# Two binder helices on a leucine-rich helical site: a residue-level account

## The site and the starting design

A single histidine stands out on the target surface considered here. It sits in a helix among leucines, with an aspartate and a lysine close by, so a binder must cover greasy side chains and also satisfy charged ones. The target is a DUF465 domain-containing protein from unclassified Bosea, DUF marking a domain of unknown function.

Target sequence: MMARPIPPAPSDTAPLMALLARHDLAKLNAERARLIAVIETVKPRRSTILETRLKQLTRKAVELQAAIARAER

Starting binder sequence: MSELAKEIIEKIKDLGELSKEFGELVKELVARRARESGSSPEELKRFARRNAKEPLKALIERGKDILKDIEELKKQ

The predicted pose of the binder on its target:
């Protein structure tokens, strides 16, 4: 028997994990948008609590975006 | 209704929608595999199980987090 074996399909766990990450990113971005709106309503007063929270959420959003990009290559 | 109870209900709805999308994507991946390879039904079942295992574990963990919220509500 000389038929060349069919190469295994690529692992497709990445698309399913990307689906989960996109779902998380959408929720995170909605929360970031609400937080940005609140920060704008209190200007020129500053809230370090709100700004720190926004930085934390932004960092996490960048991490999710990078993970999605890796999974979708 | 308490704010915690509202949050739990929304998380359950969200998980249900995500789970539906997950199943539809698995079906699409299986259909694509079948078109590309001519695999038997048994080979396609193994393919689906292999590729959904870790993502399904992640989905189950989200359900366990909701169960923790339910247990916290019961303490109130």
């Amino acid at each position: 028997m000389m038929a060349r074996p069919i190469p295994p399909a690529p692992s497709d766990t990445a698309p399913l994990m990307a689906l989960l990450a996109r779902h998380d990113l959408a929720k995170l971005n909605a929360e970031r948008a609400r937080l940005i709106a609140v920060i704008e309503t209190v200007k020129p007063r500053r809230s370090t609590i709100l700004e720190t929270r926004l930085k934390q959420l932004t960092r996490k959003a960048v991490e999710l975006q990078a993970a999605i990009a890796r999974a979708e290559r | 209704m308490s704010e915690l109870a509202k949050e739990i209900i929304e998380k359950i709805k969200d998980l249900g929608e995500l789970s539906k999308e997950f199943g539809e994507l698995v079906k699409e991946l299986v259909a694509r595999r079948a078109r590309e390879s001519g695999s038997s039904p048994e080979e396609l079942k193994r393919f689906a199980r292999r590729n959904a295992k870790e993502p399904l574990k992640a989905l189950i963990e989200r359900g366990k987090d909701i169960l923790k919220d339910i247990e916290e509500l019961k303490k109130q």

The structures are computed models, and each effect on binding reported below is likewise a calculated estimate, not an experimental result.

The histidine is target His23. Around it lie target Leu16, Leu19 and Leu20, the charged residues Asp24 and Lys27, and, toward the start of the chain, Pro8, Asp12, Thr13 and Pro15. The binder, a 76-residue minibinder, meets this surface with two helices. In its first helix, Leu18, Glu21, Phe22, Leu25, Val26 and Leu29 lie along the target's leucines, while Asp14 forms a hydrogen bond to His23 and a salt bridge with Lys27. In its second helix, Phe47 and Asn51 contact Asp12, Pro55 covers Thr13, Leu16 and Met17, and Arg62 reaches Leu20, His23 and Asp24. This design is the first reference; each round is compared with the reference current at that point.

## Leu18Trp with Pro55Met

Versus the reference, Leu18Trp together with Pro55Met is predicted to bind far worse. In the reference, binder Leu18 rests against target Leu19, Leu20 and His23, and Pro55 against Thr13, Leu16 and Met17. With both substitutions the model finds no dependable placement for the binder, so there are no new contacts to read. Tryptophan is much larger than leucine and may be too bulky for this spot, but the pair is not separated. The reference is unchanged.

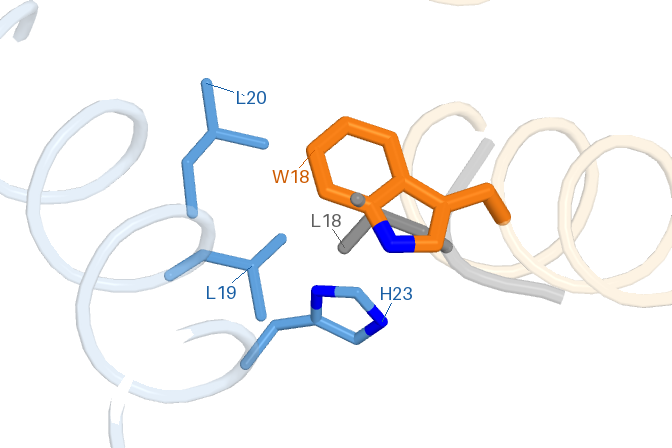
Leu18Trp laid onto the earlier design's pose, with the old side chain in gray, the new one in orange and target Leu19, Leu20 and His23 in blue. Each close-up shows one of several predicted models, with close polar atoms joined by dashes; some don't hold up in repeat predictions, and the text doesn't count them.

## Glu21Lys, Arg33Met, Leu59Met and Arg62Glu

This round examines Glu21Lys, Arg33Met, Leu59Met and Arg62Glu together. The predicted call is strongly reduced binding. Binder Arg62 starts with a salt bridge to target Asp24, a hydrogen bond to His23 and contact with Leu20. Glu21 lies against Leu19, Leu59 only grazes Leu20, and Arg33 has no lasting contact. The modelled complex loses its defined arrangement. Glutamate at position 62 would bring negative charge toward a negative aspartate, a plausible contributor, though four changes at once leave the blame unassigned. None is carried forward.

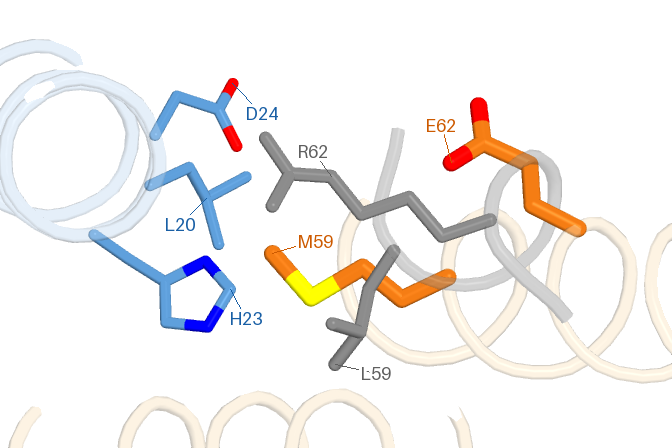
Arg62Glu and Leu59Met laid onto the earlier design's pose, with target Leu20, His23 and Asp24.

## Asn51Thr

The predicted outcome of Asn51Thr for engagement of the target is a plain improvement. Position 51 is in the binder's second helix, beside target Asp12, and both the old asparagine and the new threonine touch that residue. The contact is therefore kept rather than gained. Threonine is the more compact side chain and carries a methyl group, which may suit this edge of the site better. The substitution stands alone, so the predicted gain belongs to it, and the design with Thr51 becomes the reference.

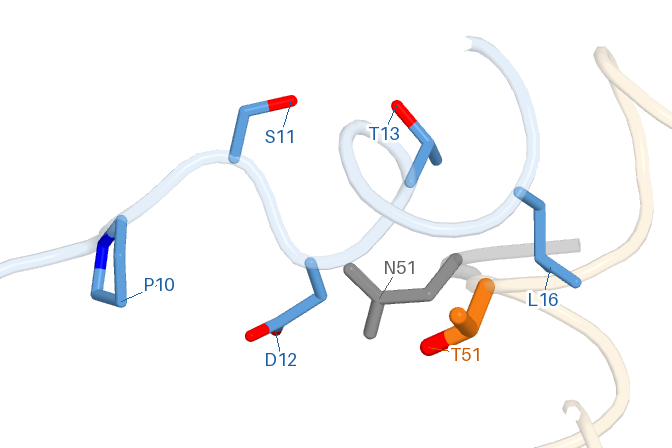
Asn51Thr, with target Pro10, Ser11, Asp12, Thr13 and Leu16.

## Glu7Ile, Leu15Phe, Glu36Arg and Lys68Arg

The predicted effect of Glu7Ile, Leu15Phe, Glu36Arg and Lys68Arg on binding is plainly favorable. None of the four positions has a lasting target contact before or after the change. Elsewhere, binder Leu59 now lies against target Leu20, while Arg62 loses its hydrogen bonds to His23 and to the backbone of Leu20. Those shifts do not clearly explain a gain, and no single substitution can claim it. All four are carried into the new reference.

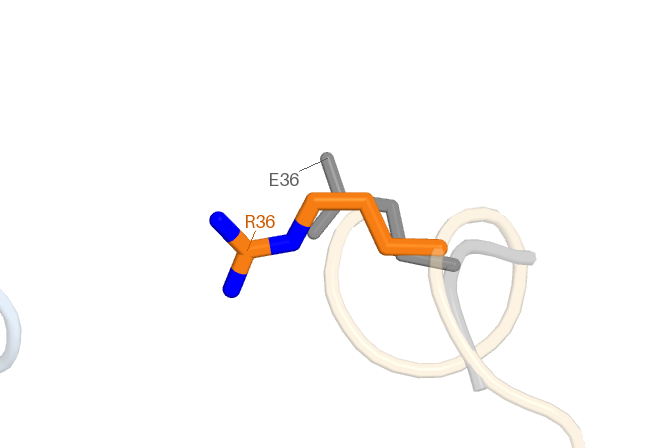
Glu36Arg, with the old binder laid onto the new pose and no target residue close enough to be drawn.

## Leu18Ile with Glu21Val

Upon Leu18Ile with Glu21Val, the complex with the target is predicted to form less readily. Binder Leu18 touches target Leu20 and His23 in the reference; Ile18 keeps His23 but exchanges Leu20 for Leu19. Val21 stays on Leu19, as Glu21 was. Phe22 picks up Leu20, and Arg62 lets go of it. Isoleucine matches leucine in size and greasiness but not in shape, so shape may matter here, although the two substitutions are not tested apart. Both are dropped.

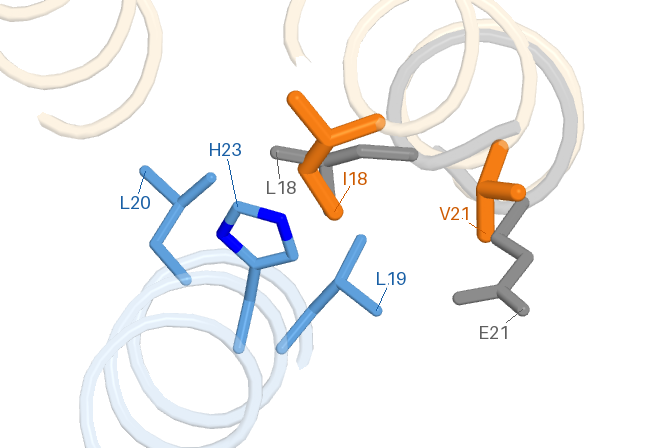
Leu18Ile and Glu21Val, with target Leu19, Leu20 and His23.

## Leu25Phe

Versus the reference, Leu25Phe is predicted to bind far worse. Binder Leu25 sits at the centre of the first helix's contact face, touching target Pro15, Leu16 and Leu19. Phe25 keeps the first two and loses Leu19. The chemistry remains hydrophobic, so the likelier problem is fit: a bulky aromatic ring replaces a smaller, flexible side chain. Because this is a single substitution, the predicted loss is its own. Leu25 stays in the reference.

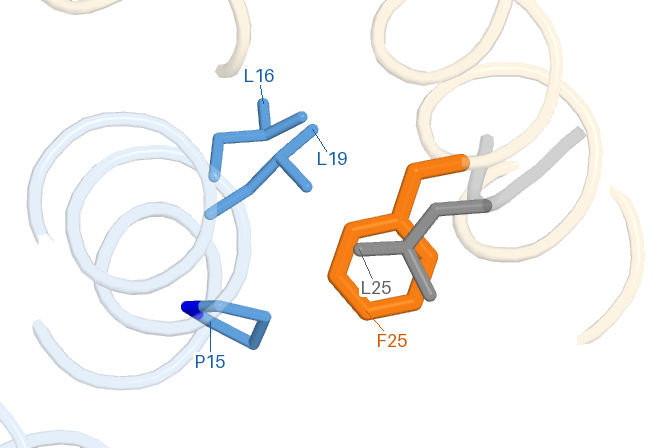
Leu25Phe, with target Pro15, Leu16 and Leu19.

## Leu18Tyr, Leu29Phe, Ala58Leu and Arg62Ser

This round examines Leu18Tyr, Leu29Phe, Ala58Leu and Arg62Ser. The predicted call is strongly reduced binding, with no settled placement of the binder. In the reference, Leu18 covers target Leu20 and His23, Leu29 covers Pro15 and Leu16, Ala58 lies lightly near Met17 and Leu20, and Arg62 pairs with Asp24 while touching Leu20. Serine is short and uncharged, so it cannot replace the arginine's salt bridge; that may contribute, alongside three increases in bulk. The reference stands.

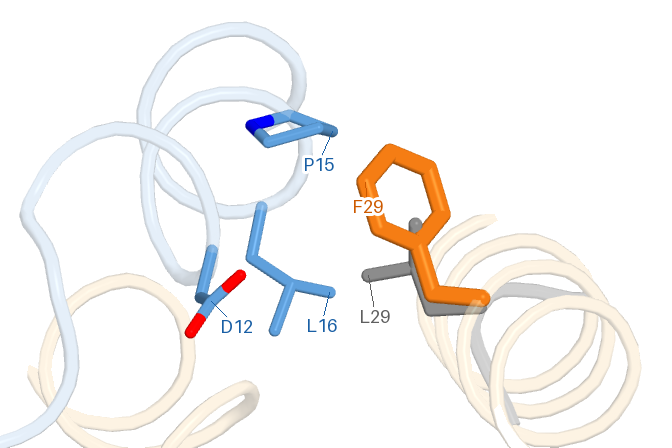
Leu29Phe laid onto the earlier design's pose, with target Asp12, Pro15 and Leu16.

## Leu18Tyr, Phe22Met, Phe47Lys and Arg50Phe

The predicted outcome of Leu18Tyr, Phe22Met, Phe47Lys and Arg50Phe for engagement of the target is a large loss. The binder moves to a different part of the target. Tyr18 now touches target Leu50 and Arg53 instead of Leu20 and His23, and Met22 touches Leu50 instead of Leu16. Lys47 and Phe50 have no lasting contact, whereas Phe47 had met Asp12 and Arg50 had met Pro8. Four anchoring side chains change together, which may be why the original site is abandoned. Nothing is retained.

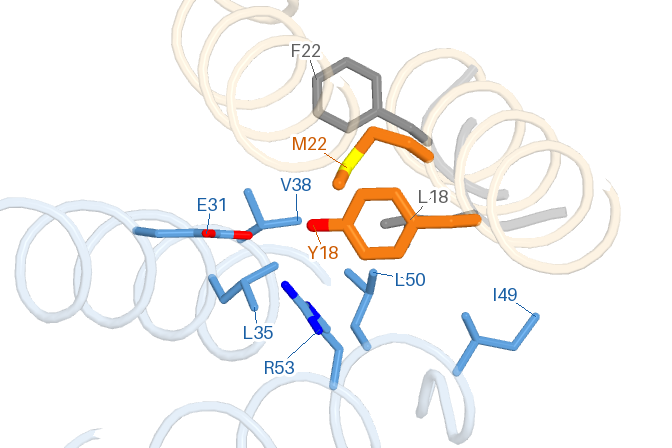
Leu18Tyr and Phe22Met, with the old binder laid onto the new pose and target Glu31, Leu35, Val38, Ile49, Leu50 and Arg53.

## Thr51Gln

The predicted effect of Thr51Gln on binding is detrimental. Binder Thr51 rests on target Asp12 and Thr13. Gln51 reaches Asp12, Thr13 and Leu16, but only glancingly. Neighbouring contacts weaken as well: Phe47 leaves Asp12, Arg50 leaves Pro8, and Asp14 no longer lies against His23. Glutamine is longer than threonine, and the extra length may disturb a close fit. The substitution is tested alone, and Thr51 remains in the reference.

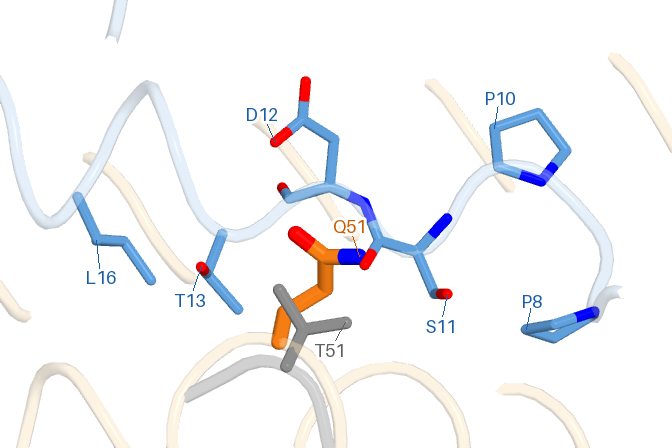
Thr51Gln, with target Pro8, Pro10, Ser11, Asp12, Thr13 and Leu16.

## Leu25Thr with Pro55Tyr

Upon Leu25Thr with Pro55Tyr, the complex with the target is predicted to form far less readily. Thr25 retains target Pro15 and Leu16 but not Leu19. Tyr55 gains contacts, adding a hydrogen bond to Thr13 and reaching Leu20 as well as Leu16 and Met17. The whole pose shifts, and Asp14 gives up His23 while Arg50 gives up Pro8. More contact at position 55 thus does not rescue the pair. Threonine is smaller and more polar than leucine, a reasonable suspect among leucines, but the pair is not resolved. Both are discarded.

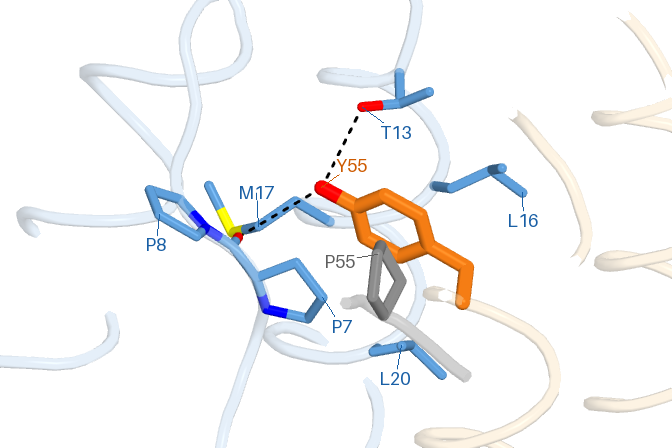
Pro55Tyr, with target Pro7, Pro8, Thr13, Leu16, Met17 and Leu20.

## Leu59Tyr

Versus the reference, Leu59Tyr is predicted to bind worse. Binder position 59 faces target Leu20, and tyrosine still touches it. Leu18 additionally gains Leu19, while Asp14 loses both its hydrogen bond to His23 and its contact with that residue. Tyrosine's larger, partly polar side chain may simply suit a leucine neighbour less well than leucine does. The predicted loss can be assigned to this one substitution, and Leu59 is kept.

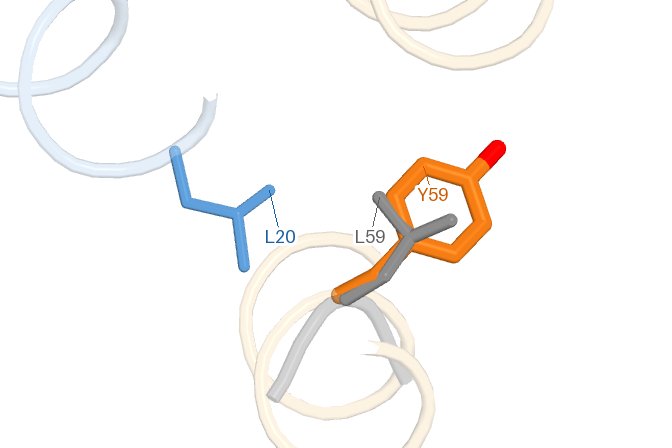
Leu59Tyr, with target Leu20.

## Lys11Asp with Ile70Val

This round examines Lys11Asp with Ile70Val. The predicted call is plainly enhanced binding. Binder Lys11 has no lasting target contact, whereas Asp11 forms a salt bridge with target Lys27. Position 70 touches nothing in either version. Ile7 now meets Arg34 and Leu18 gains Leu19, while Asp14 again loses His23, so that loss does not by itself condemn a design. Placing a negative charge by Lys27 is the likely benefit, though Ile70Val is not separated from it. Both substitutions enter the reference.

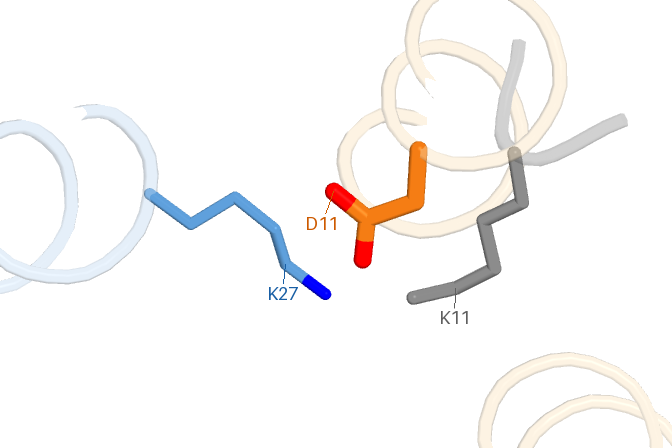
Lys11Asp, with target Lys27.

## Phe22Trp, Val26Met, Thr51Gln and Ala58Ile

The predicted outcome of Phe22Trp, Val26Met, Thr51Gln and Ala58Ile for engagement of the target is a large loss. Binder Phe22 and Val26 normally lie on target Leu16, Thr51 on Asp12 and Thr13, and Ala58 lightly near Met17 and Leu20. With all four changed, no reliable arrangement emerges. Thr51Gln is already unfavorable alone; added bulk at the other positions may worsen matters, but their shares are unknown. The reference is untouched.

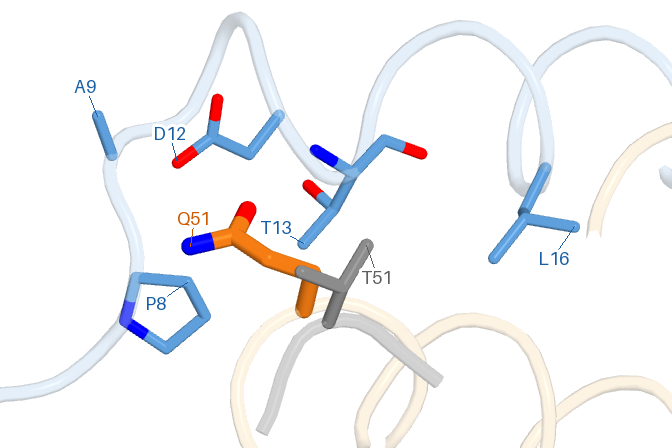
Thr51Gln laid onto the earlier design's pose, with target Pro8, Ala9, Asp12, Thr13 and Leu16.

## Glu17Lys

The predicted effect of Glu17Lys on binding is neutral. Position 17 is in the first helix but has no lasting contact with the target, as glutamate or as lysine. Even a full reversal of charge goes almost unnoticed, consistent with a side chain outside the interface. Glu17 is retained.

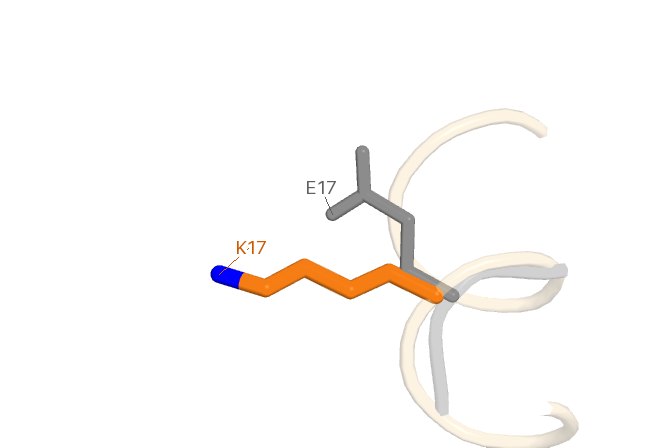
Glu17Lys, with no target residue close enough to be drawn.

## Asp11Asn, Leu25Phe, Val26Gln and Pro55Ala

Upon Asp11Asn, Leu25Phe, Val26Gln and Pro55Ala, the complex with the target is predicted to form far less readily, and in a different pose. Asn11 exchanges the salt bridge with target Lys27 for contact with Glu31 and hydrogen bonds to Glu31 and Arg34. Phe25 holds only Leu19, Gln26 loses Leu16, and Ala55 touches Leu20 rather than Leu16 and Met17. Leu25Phe is strongly unfavorable alone and may account for much of this; the rest cannot be apportioned. None is kept.

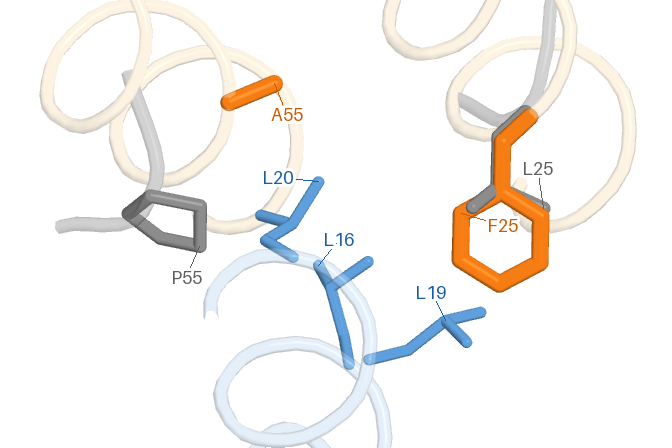
Leu25Phe and Pro55Ala, with the old binder laid onto the new pose and target Leu16, Leu19 and Leu20.

## Asp11Leu, Phe22Glu, Leu25Val and Arg62Asn

Versus the reference, the combination of Asp11Leu, Phe22Glu, Leu25Val and Arg62Asn is predicted to bind far worse. The reference has salt bridges from binder Asp11 to target Lys27 and from Arg62 to Asp24, with Phe22 on Leu16 and Leu25 on Pro15, Leu16 and Leu19. The substitutions remove both charged partners and put a charge where Phe22 met a leucine. Those changes plausibly explain why no defined complex is modelled, without showing which matters most. The reference is retained.

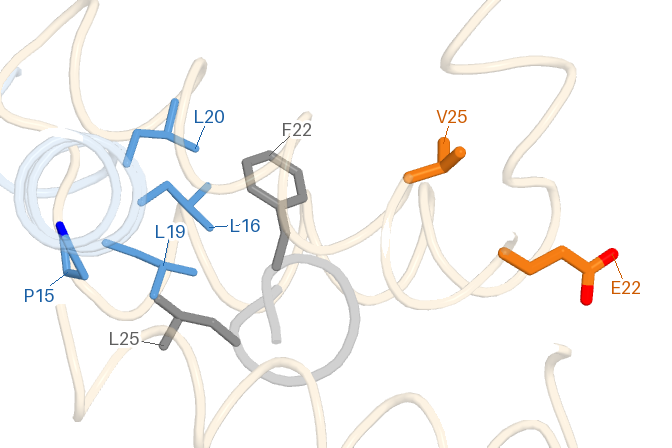
Leu25Val and Phe22Glu laid onto the earlier design's pose, with target Pro15, Leu16, Leu19 and Leu20.

## The best design

The overall best is the reference set by Lys11Asp with Ile70Val. It also carries Asn51Thr, Glu7Ile, Leu15Phe, Glu36Arg and Lys68Arg, and its predicted binding is far better than that of the starting design.

Final binder sequence: MSELAKIIIEDIKDFGELSKEFGELVKELVARRARRSGSSPEELKRFARRTAKEPLKALIERGKDILRDVEELKKQ

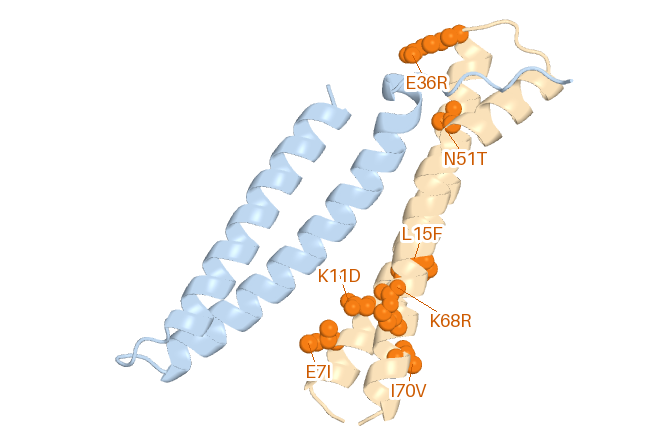
The whole final complex, with the target in pale blue, the binder in pale orange and the side chains that differ from the start as orange spheres.

## What this target wants from a binder

The predictions favor a hydrophobic first helix of well-fitted side chains over target Pro15, Leu16, Leu19 and Leu20. Binder Leu25 is the clearest case: phenylalanine alone is strongly unfavorable, and threonine and valine appear only in losing combinations. Leu18 should also stay, since tryptophan, tyrosine and isoleucine all occur in losing sets, though never alone. Phe22, Val26 and Leu29 look worth preserving on similar but less direct evidence. Greasiness is not enough; size and shape seem to count.

On the second helix, the predictions favor compact Thr51 beside target Asp12 and Thr13, over both asparagine and glutamine in single tests. Leu59 is preferred to tyrosine against Leu20. Pro55 and the small Ala58 are best left alone, although their replacements were tried only in groups.

Charge should complement the target. Arg62 pairs with Asp24, and every set replacing it fares far worse. Asp11 pairs with Lys27 and arrives with a predicted gain, shared with Ile70Val. Avoid placing negative charge toward Asp24 or removing the partner of Lys27, while remembering that neither effect is isolated.

Away from the contacts, Glu17 tolerates a charge reversal. The group at positions 7, 15, 36 and 68 helps for reasons the contacts do not reveal, so it is better kept whole than treated as a rule about any one residue.